The target is the reactive intermediate/imine deaminase from Arthrobacter sp. Leaf69.

Target sequence: MEPTYVMAESAPAPVGPYSHACGLPNGLLFLSGQTPIDPETGQLVSGGIEEQTARVFDNLGLVLEAAGSSWRDVVKVNVFLVDMDDFAAMNAVYARYFDGQYPARTTVAVAGLPLRARVEIELQAMRRVG

Starting antibody Fv, numbered sequentially along each chain: VH: QVQLQQSGPELVRPGASVKMSCKASGYRFLAFAIHWVKQRPGQALEWIGMILTIKDKTTLNQKFRGKATLNVDKSSNTAYMQLSSLTSEDSAVYYCARLYQLFGYWGQGTTLTVSS VL: DIQMTQSPASLSASVGETVTITCRASENIGNQLTWYQQKQGKSPQLLVYNINNLAEGVPSRFSGSGSGTQFSLKINSLQPEDFGGYFCQHYRNGRATFGGGTKLEVK

Folding the sequences together gives this model.
Amino acid sequence: MEPTYVMAESAPAPVGPYSHACGLPNGLLFLSGQTPIDPETGQLVSGGIEEQTARVFDNLGLVLEAAGSSWRDVVKVNVFLVDMDDFAAMNAVYARYFDGQYPARTTVAVAGLPLRARVEIELQAMRRVG
Amino acid sequence: QVQLQQSGPELVRPGASVKMSCKASGYRFLAFAIHWVKQRPGQALEWIGMILTIKDKTTLNQKFRGKATLNVDKSSNTAYMQLSSLTSEDSAVYYCARLYQLFGYWGQGTTLTVSS
Amino acid sequence: DIQMTQSPASLSASVGETVTITCRASENIGNQLTWYQQKQGKSPQLLVYNINNLAEGVPSRFSGSGSGTQFSLKINSLQPEDFGGYFCQHYRNGRATFGGGTKLEVK
């Protein structure tokens, strides 16, 4: 069985040679990192860490749905921040996307992110199997 | 459950226009494009075009440029197709659908009859 | 544009037989090849996606295969409910292309 390559038509287009997600035959999904690009305009959303985190999660949600998955199927989250002082505000938005049972997580500060974004997030998830 | 509920049958005269609807439920409407497909009795499926719901952006089969116009109403999760300058060749069943990979969901179809 | 040539257009078979339906693409299309079943007067129903993945609830007597430009749907040990229409679809860049269809009739 070959890997499945997912391109979510409603998510922001990739800015390089990658897919929005790649799925293995066993249902494991690897999602590419999302930045806070507005899929309608192709531009970084205005606002601070709260607005940017929400946009990143909404973009990831578009990819999850296109891949046949959901937030409850997420098993790992990797959060990349430019400034760790944004941690508490990012967490407050983060919590809205999960229903009390949280996946594994890594959060780190990085030297920089594309487009001068303040946050980028990638996921691993399971595709819902009936 | 994913559901695409289409408007009822239409009987129209040649030269008129018709607008049919496709109401989506059971999923994030903005996560997927809506496609439109024509099928005349006993004939193959013919792709008309698609509308990318989040961008309100249409891609049409060249054959249907000037014939079909696609729109969405994001607030009601409804896609629309308007067919203009109707002739007997436009008599068919018209489907709305999600056609991406494992998400081949189809509406029940709208029958259009163009008759004098 | 990519063309999908489906064969045969019509096929007669008996319950218990094995049949194969073929789709040929005018160029290499990768793995975005889907099979649908369409009963008389009904909308299409998803059967196989990405060449060889059965949709939920589809019996294991159905199988898809192929690569590149040549693809097949095989139905082992036909059942009465398997008679009807079948067609392939390719999807790329927001555009769908359909094969001409195969009508599978009871002999």
């Amino acid at each position: 069985m070959e890997p499945t390559y997912v391109m979510a038509e409603s998510a922001p287009a990739p800015v390089g040679p990658y897919s929005h997600a790649c799925g293995l035959p066993n249902g494991l999904l690897f999602l590419s990192g999302q930045t806070p690009i507005d899929p309608e305009t192709g531009q970084l959303v205005s606002g601070g860490i709260e607005e940017q985190t929400a946009r990143v999660f909404d973009n990831l949600g578009l990819v999850l749905e296109a891949a046949g998955s959901s937030w409850r199927d997420v098993v790992k989250v990797n959060v990349f921040l430019v400034d760790m002082d944004d941690f508490a505000a990012m967490n407050a938005v983060y919590a809205r996307y999960f229903d009390g049972q949280y996946p594994a997580r890594t959060t780190v500060a990085v030297a920089g992110l594309p487009l001068r974004a303040r946050v980028e997030i990638e996921l691993q998830a399971m595709r819902r199997v009936g | 459950q994913v559901q695409l509920q289409q408007s009822g049958p239409e009987l129209v005269r040649p030269g008129a226009s018709v607008k049919m609807s496709c109401k989506a439920s059971g999923y994030r409407f903005l996560a997927f494009a809506i496609h439109w497909v024509k099928q005349r009795p006993g004939q193959a499926l013919e792709w008309i075009g698609m509308i990318l719901t989040i961008k309100d952006k249409t891609t049409l089969n060249q054959k249907f440029r000037g014939k079909a116009t696609l729109n969405v109403d994001k607030s009601s999760n409804t896609a629309y197709m308007q067919l203009s300058s109707l002739t007997s060749e436009d008599s068919a069943v018209y489907y709305c659908a999600r056609l991406y990979q494992l998400f081949g969901y189809w509406g029940q179809g709208t029958t259009l009859t163009v008759s004098s | 544009d990519i063309q999908m040539t489906q064969s045969p257009a019509s096929l007669s078979a008996s319950v218990g037989e094995t049949v194969t339906i073929t789709c040929r693409a005018s160029e290499n299309i990768g793995n975005q090849l889907t099979w649908y079943q369409q009963k008389q007067g009904k909308s299409p129903q998803l059967l196989v996606y990405n060449i060889n993945n059965l949709a939920e609830g589809v019996p294991s007597r159905f199988s898809g295969s192929g690569s590149g430009t040549q693809f097949s749907l095989k139905i082992n040990s036909l059942q009465p409910e398997d008679f009807g229409g079948y067609f392939c679809q390719h999807y790329r860049n927001g555009r769908a292309t359909f094969g001409g269809g195969t009508k599978l009739e009871v002999k």

None of these binders was made or tested, so all structures and binding effects are computed predictions.

## Design 1: VH Ala31→Pro

VH Ala31, in CDR-H1, made a backbone hydrogen bond to target Ser10 and lay against target Glu65. Compared with the parent sequence, proline was predicted to give a poorer binder. No reliable pose emerged. Proline lacks an amide hydrogen and restricts the backbone, which may not suit a position that binds through its main chain.

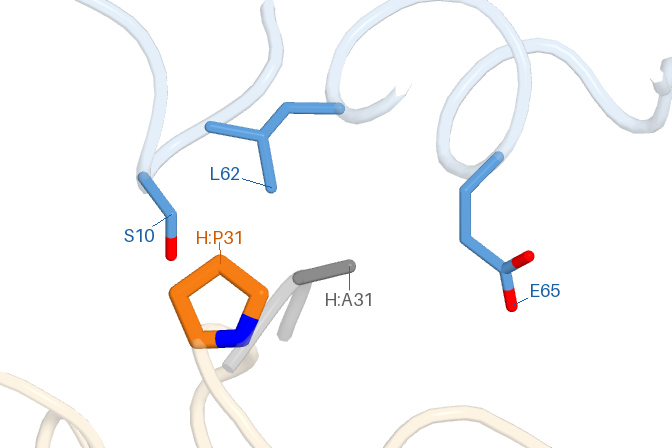
VH Ala31→Pro, with the old side chain in gray, the new one in orange, and target Ser10, Leu62 and Glu65 in blue. These views use one predicted model apiece and draw its polar contacts as dashes; a bond that most other predictions lack is treated as absent in the text.

## Design 2: VH Phe103→Asp

VH Phe103, in CDR-H3, rested on target Ala66 and Gly68 at the end of a helix. The Asp variant performed better than the parent sequence in the prediction and was carried forward. Asp103 made no consistent target contact, but neighboring VH Leu102 now touched target Ala67. Removing the ring may have let the loop settle closer to the helix.

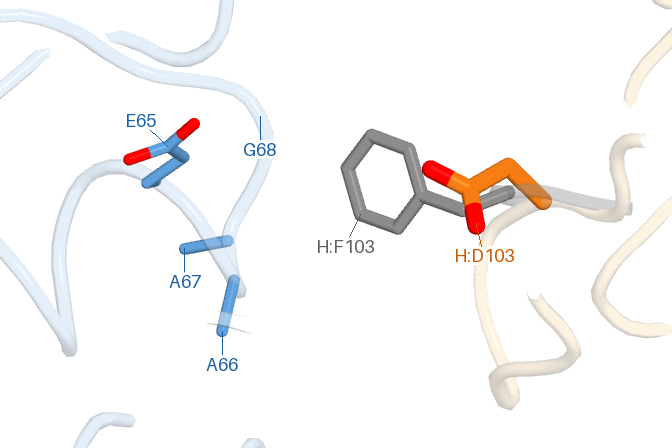
VH Phe103→Asp beside target Glu65, Ala66, Ala67 and Gly68.

## Design 3: VH Ile54→Trp

VH Ile54, in CDR-H2, packed against target loop residues Ser10 and Pro39. Tryptophan was expected to weaken binding. It touched Glu9 and Ser10 but left Pro39. The backbone hydrogen bonds from VH Leu30 to target Ser10 and from VL Gly94 to target Glu9 also disappeared, as did VH Leu52's packing on Glu9. The bulky indole probably displaced its neighbors.

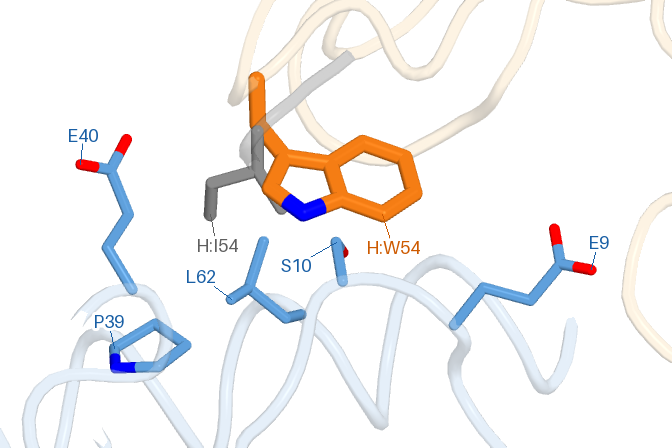
VH Ile54→Trp with target Glu9, Ser10, Pro39, Glu40 and Leu62.

## Design 4: VL Tyr49→Arg

VL Tyr49, a framework residue, hydrogen-bonded to target Arg127. Arginine was predicted to leave binding about unchanged and was not kept. It found no steady partner, plausibly because two positive charges avoid each other. VH Tyr100 gained packing on target Glu9 while VH Leu102 lost target Ala67. The bond to Arg127 thus appeared dispensable.

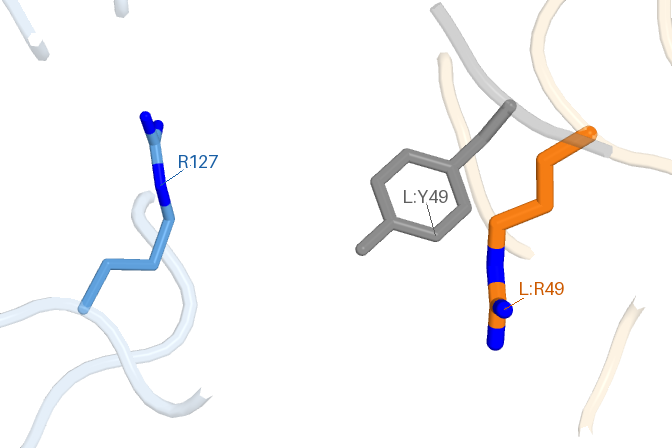
VL Tyr49→Arg near target Arg127.

## Design 5: VH Tyr27→Lys

VH Tyr27, in CDR-H1, only grazed target Glu65. The Lys variant fared far worse than the parent sequence in the model and could not be placed with confidence. So slight a contact does not explain this. Aromatic residues here often support the fold of CDR-H1, and lysine may have removed that support.

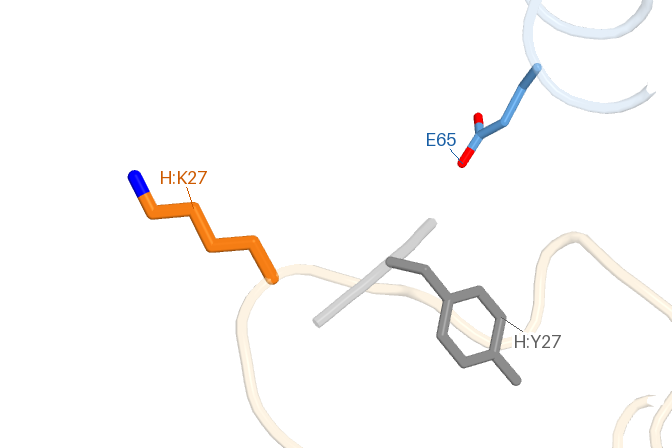
VH Tyr27→Lys, overlaid on the parent pose near target Glu65.

## Design 6: VH Phe32→Tyr

VH Phe32, also in CDR-H1, lay against target helix residues Glu65 and Ala66. Tyrosine was expected to weaken binding greatly, and its binding mode was uncertain. The only addition was a hydroxyl, which suggests that the site lacked room or a polar partner for it.

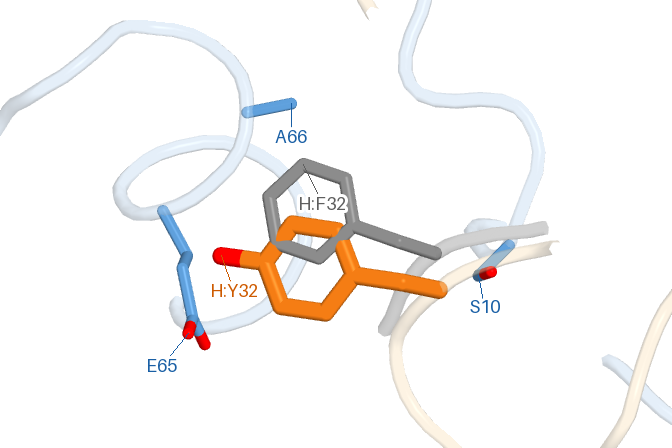
VH Phe32→Tyr, overlaid on the parent pose with target Ser10, Glu65 and Ala66.

## Design 7: VH Phe32→Leu

Leucine replaced the same ring on target Glu65 and Ala66. It was predicted to make a poorer binder than the parent sequence. Leu32 kept Ala66 but lost Glu65, while VH Ala31 picked up target Leu62. A smaller nonpolar side chain apparently preserved the pose but covered the helix less well.

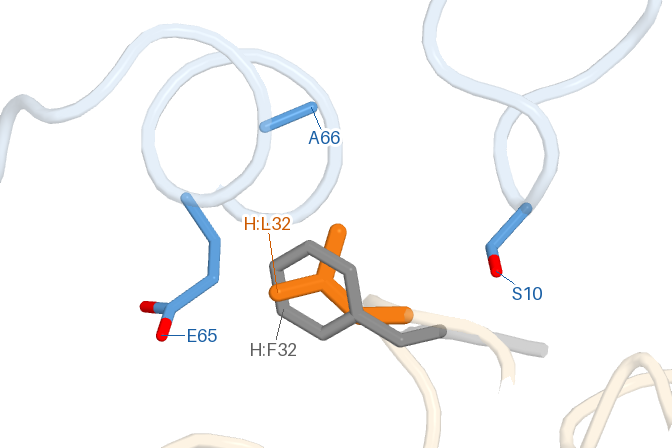
VH Phe32→Leu with target Ser10, Glu65 and Ala66.

## Design 8: VH Tyr100→Val

VH Tyr100, in CDR-H3, hydrogen-bonded to the backbone of target Met7 and packed against Met7 and Ala66. The Val variant's computed performance fell far below that of the parent sequence, with no dependable pose. Valine was probably too short to bridge the target's N-terminal segment and its helix.

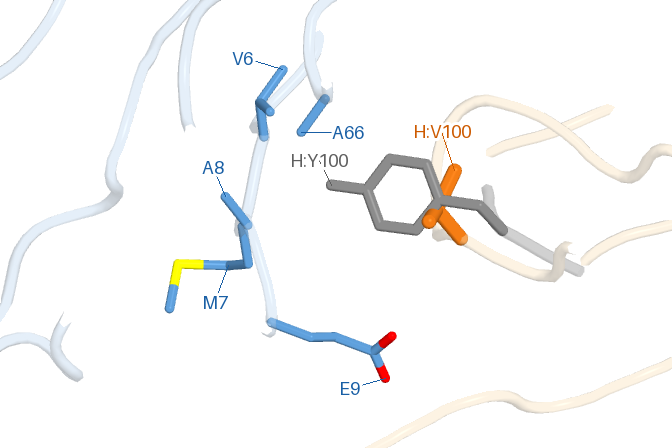
VH Tyr100→Val among target Val6, Met7, Ala8, Glu9 and Ala66.

## Design 9: VH Tyr100→Ile

Isoleucine, one carbon larger than valine, replaced the same tyrosine between target Met7 and Ala66. It was expected to weaken binding severely, and the complex was again unresolved. Hydrophobicity alone seemed insufficient, perhaps because a β-branched side chain cannot fill the space of a flat ring.

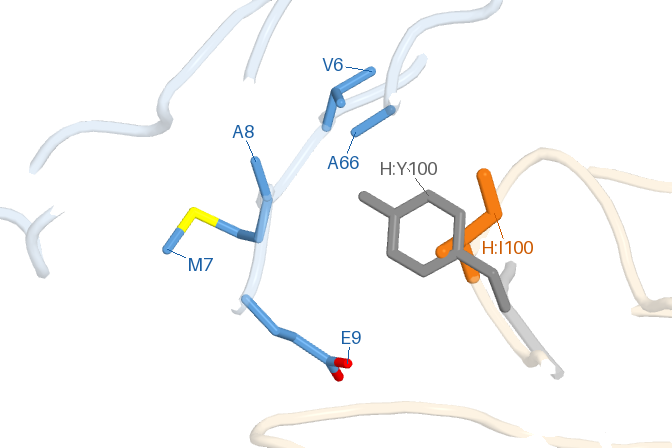
VH Tyr100→Ile among target Val6, Met7, Ala8, Glu9 and Ala66.

## Design 10: VH Tyr27→Ser

This substitution put a small polar residue where VH Tyr27 brushed target Glu65. Serine was predicted to give a much poorer binder, without a trustworthy pose. Since charged and neutral replacements both fared badly, loss of the ring's support for the loop was the likelier cause.

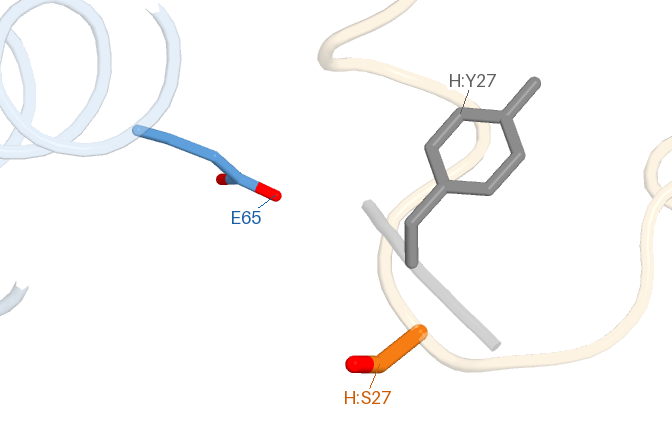
VH Tyr27→Ser, overlaid on the parent pose near target Glu65.

## Design 11: VH Gln101→Val

VH Gln101, in CDR-H3, hydrogen-bonded to the backbone of target Tyr5, in a strand. The Val variant did far worse than the parent sequence in the prediction and had no convincing placement. Valine has neither glutamine's reach nor its amide, so it probably left that strand without a partner.

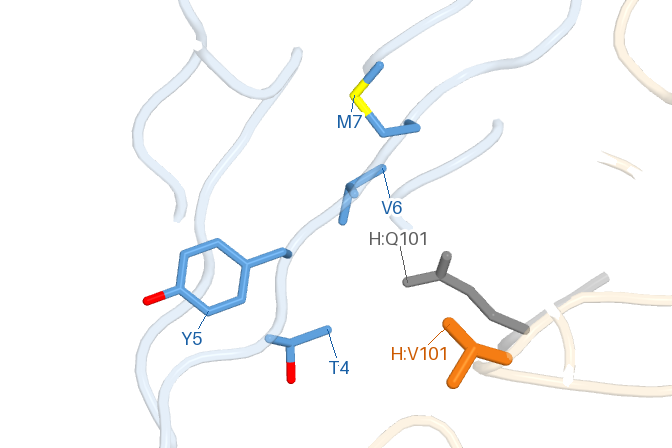
VH Gln101→Val beside target Thr4, Tyr5, Val6 and Met7.

## Design 12: VH Ile54→Tyr

Tyrosine replaced the isoleucine that sat on target Ser10 and Pro39. A large loss of binding was expected, and the pose was uncertain. As with tryptophan, an aromatic ring may have been too large, although size alone does not explain why tyrosine suffered more.

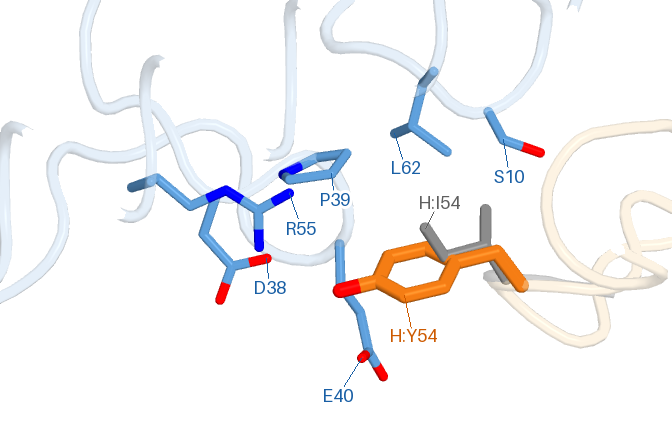
VH Ile54→Tyr with target Ser10, Asp38, Pro39, Glu40, Arg55 and Leu62.

## Design 13: VH Ile54→Thr

Threonine kept the β-branch of VH Ile54, beside target Ser10 and Pro39, in a smaller and more polar form. It was predicted to leave a far poorer binder, with no clear pose. Taken together, the three substitutions suggested that this spot needs a nonpolar side chain of about isoleucine's size.

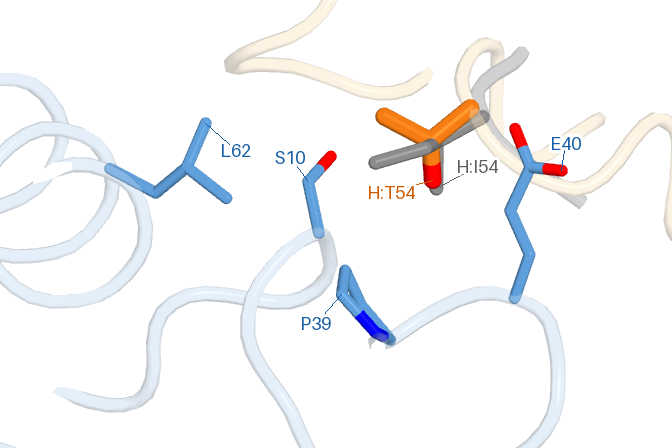
VH Ile54→Thr with target Ser10, Pro39, Glu40 and Leu62.

## Design 14: VH Arg28→Asn

VH Arg28, in CDR-H1, packed on target Glu65, formed a salt bridge with it and hydrogen-bonded to the backbone of target Gly61. The Asn variant outperformed the parent sequence in the model and became the new parent. Those contacts gave way to a single backbone hydrogen bond to Glu65, so they do not readily explain the gain. An exposed salt bridge may have contributed little once desolvation and the ordering of a long side chain were paid for.

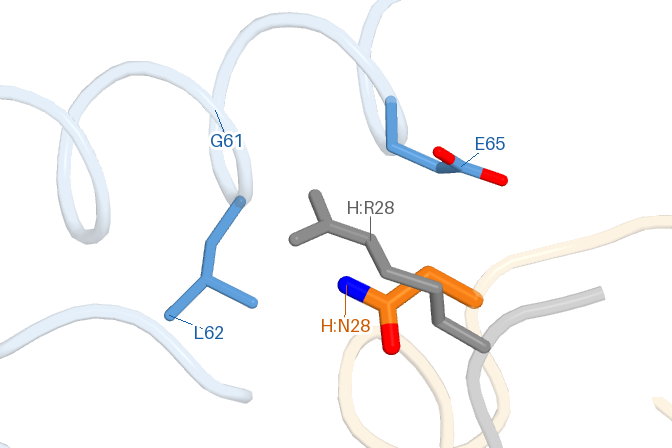
VH Arg28→Asn beside target Gly61, Leu62 and Glu65.

## Design 15: VH Tyr100→Phe

In the updated parent sequence, VH Tyr100 hydrogen-bonded to the target Met7 backbone and touched Met7, Glu9 and Ala66. Phenylalanine was expected to strengthen binding and was kept. It retained all three packing contacts and added target Val6, while VH Gln101 took over hydrogen bonding to the Met7 backbone. The ring, which valine and isoleucine lacked, therefore seemed to matter more than the hydroxyl.

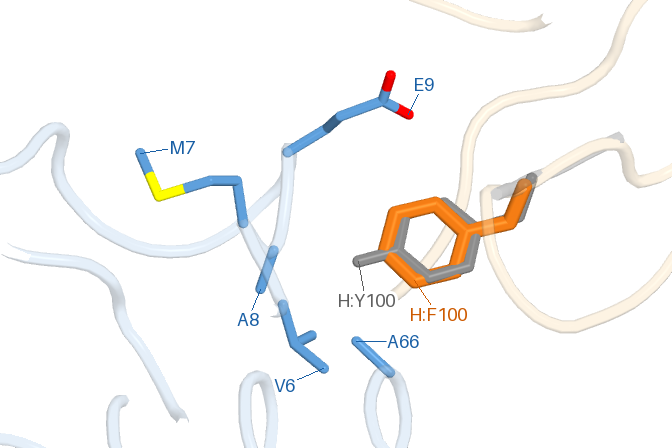
VH Tyr100→Phe among target Val6, Met7, Ala8, Glu9 and Ala66.

## Design 16: VH Ala31→Thr

VH Ala31 still bonded to target Ser10 through its backbone and touched target Glu65. Threonine was predicted to leave binding much the same and was not adopted. It preserved both contacts, added packing on target Leu62 and Ala66, and hydrogen-bonded to Glu65. The cost of burying a polar group may have offset these additions.

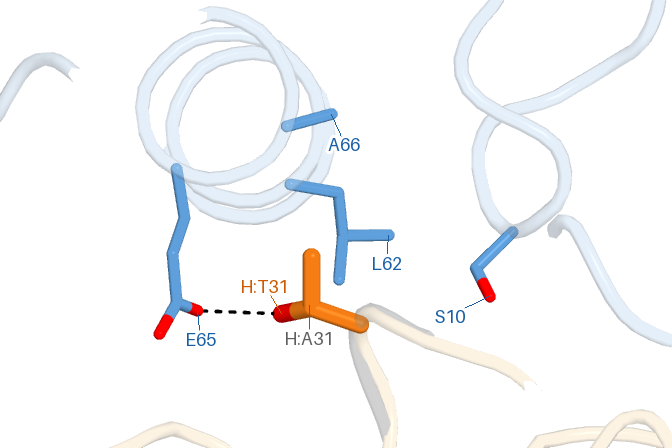
VH Ala31→Thr with target Ser10, Leu62, Glu65 and Ala66.

## What the predictions favor

The best design combined VH Phe103→Asp, Arg28→Asn and Tyr100→Phe. It had a confidently modeled interface and was predicted to bind far better than the starting Fv.

Final sequence: VH: QVQLQQSGPELVRPGASVKMSCKASGYNFLAFAIHWVKQRPGQALEWIGMILTIKDKTTLNQKFRGKATLNVDKSSNTAYMQLSSLTSEDSAVYYCARLFQLDGYWGQGTTLTVSS VL: DIQMTQSPASLSASVGETVTITCRASENIGNQLTWYQQKQGKSPQLLVYNINNLAEGVPSRFSGSGSGTQFSLKINSLQPEDFGGYFCQHYRNGRATFGGGTKLEVK

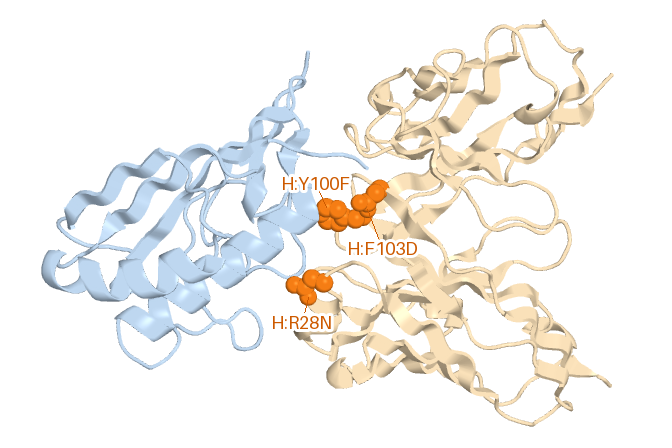
The final complex, with the target in pale blue, the binder in pale orange and the substituted side chains as orange spheres.

The predictions favored a binder that held both the target's Tyr5 to Ser10 segment and the helix around Glu65 and Ala66. That called for phenylalanine at VH 100 to bridge them, phenylalanine at VH 32 on the helix, and a long hydrogen-bonding side chain such as glutamine at VH 101. Isoleucine suited VH 54, and tyrosine at VH 27 seemed to support the loop. VH 31 accepted alanine or threonine, while VH 28 and 103 did better with short polar residues than with their bulky originals.

Target Glu9 was held by VH Leu52, VL Tyr91 and the VL Gly94 backbone, Ser10 by the backbone of VH 30 and 31, and Glu40 by VH Lys74. Of these positions, only VH 31 was varied.

The models argued against proline at VH 31, tyrosine or leucine at VH 32, aromatics or threonine at VH 54, valine at VH 101, and removing the ring at VH 27 or 100.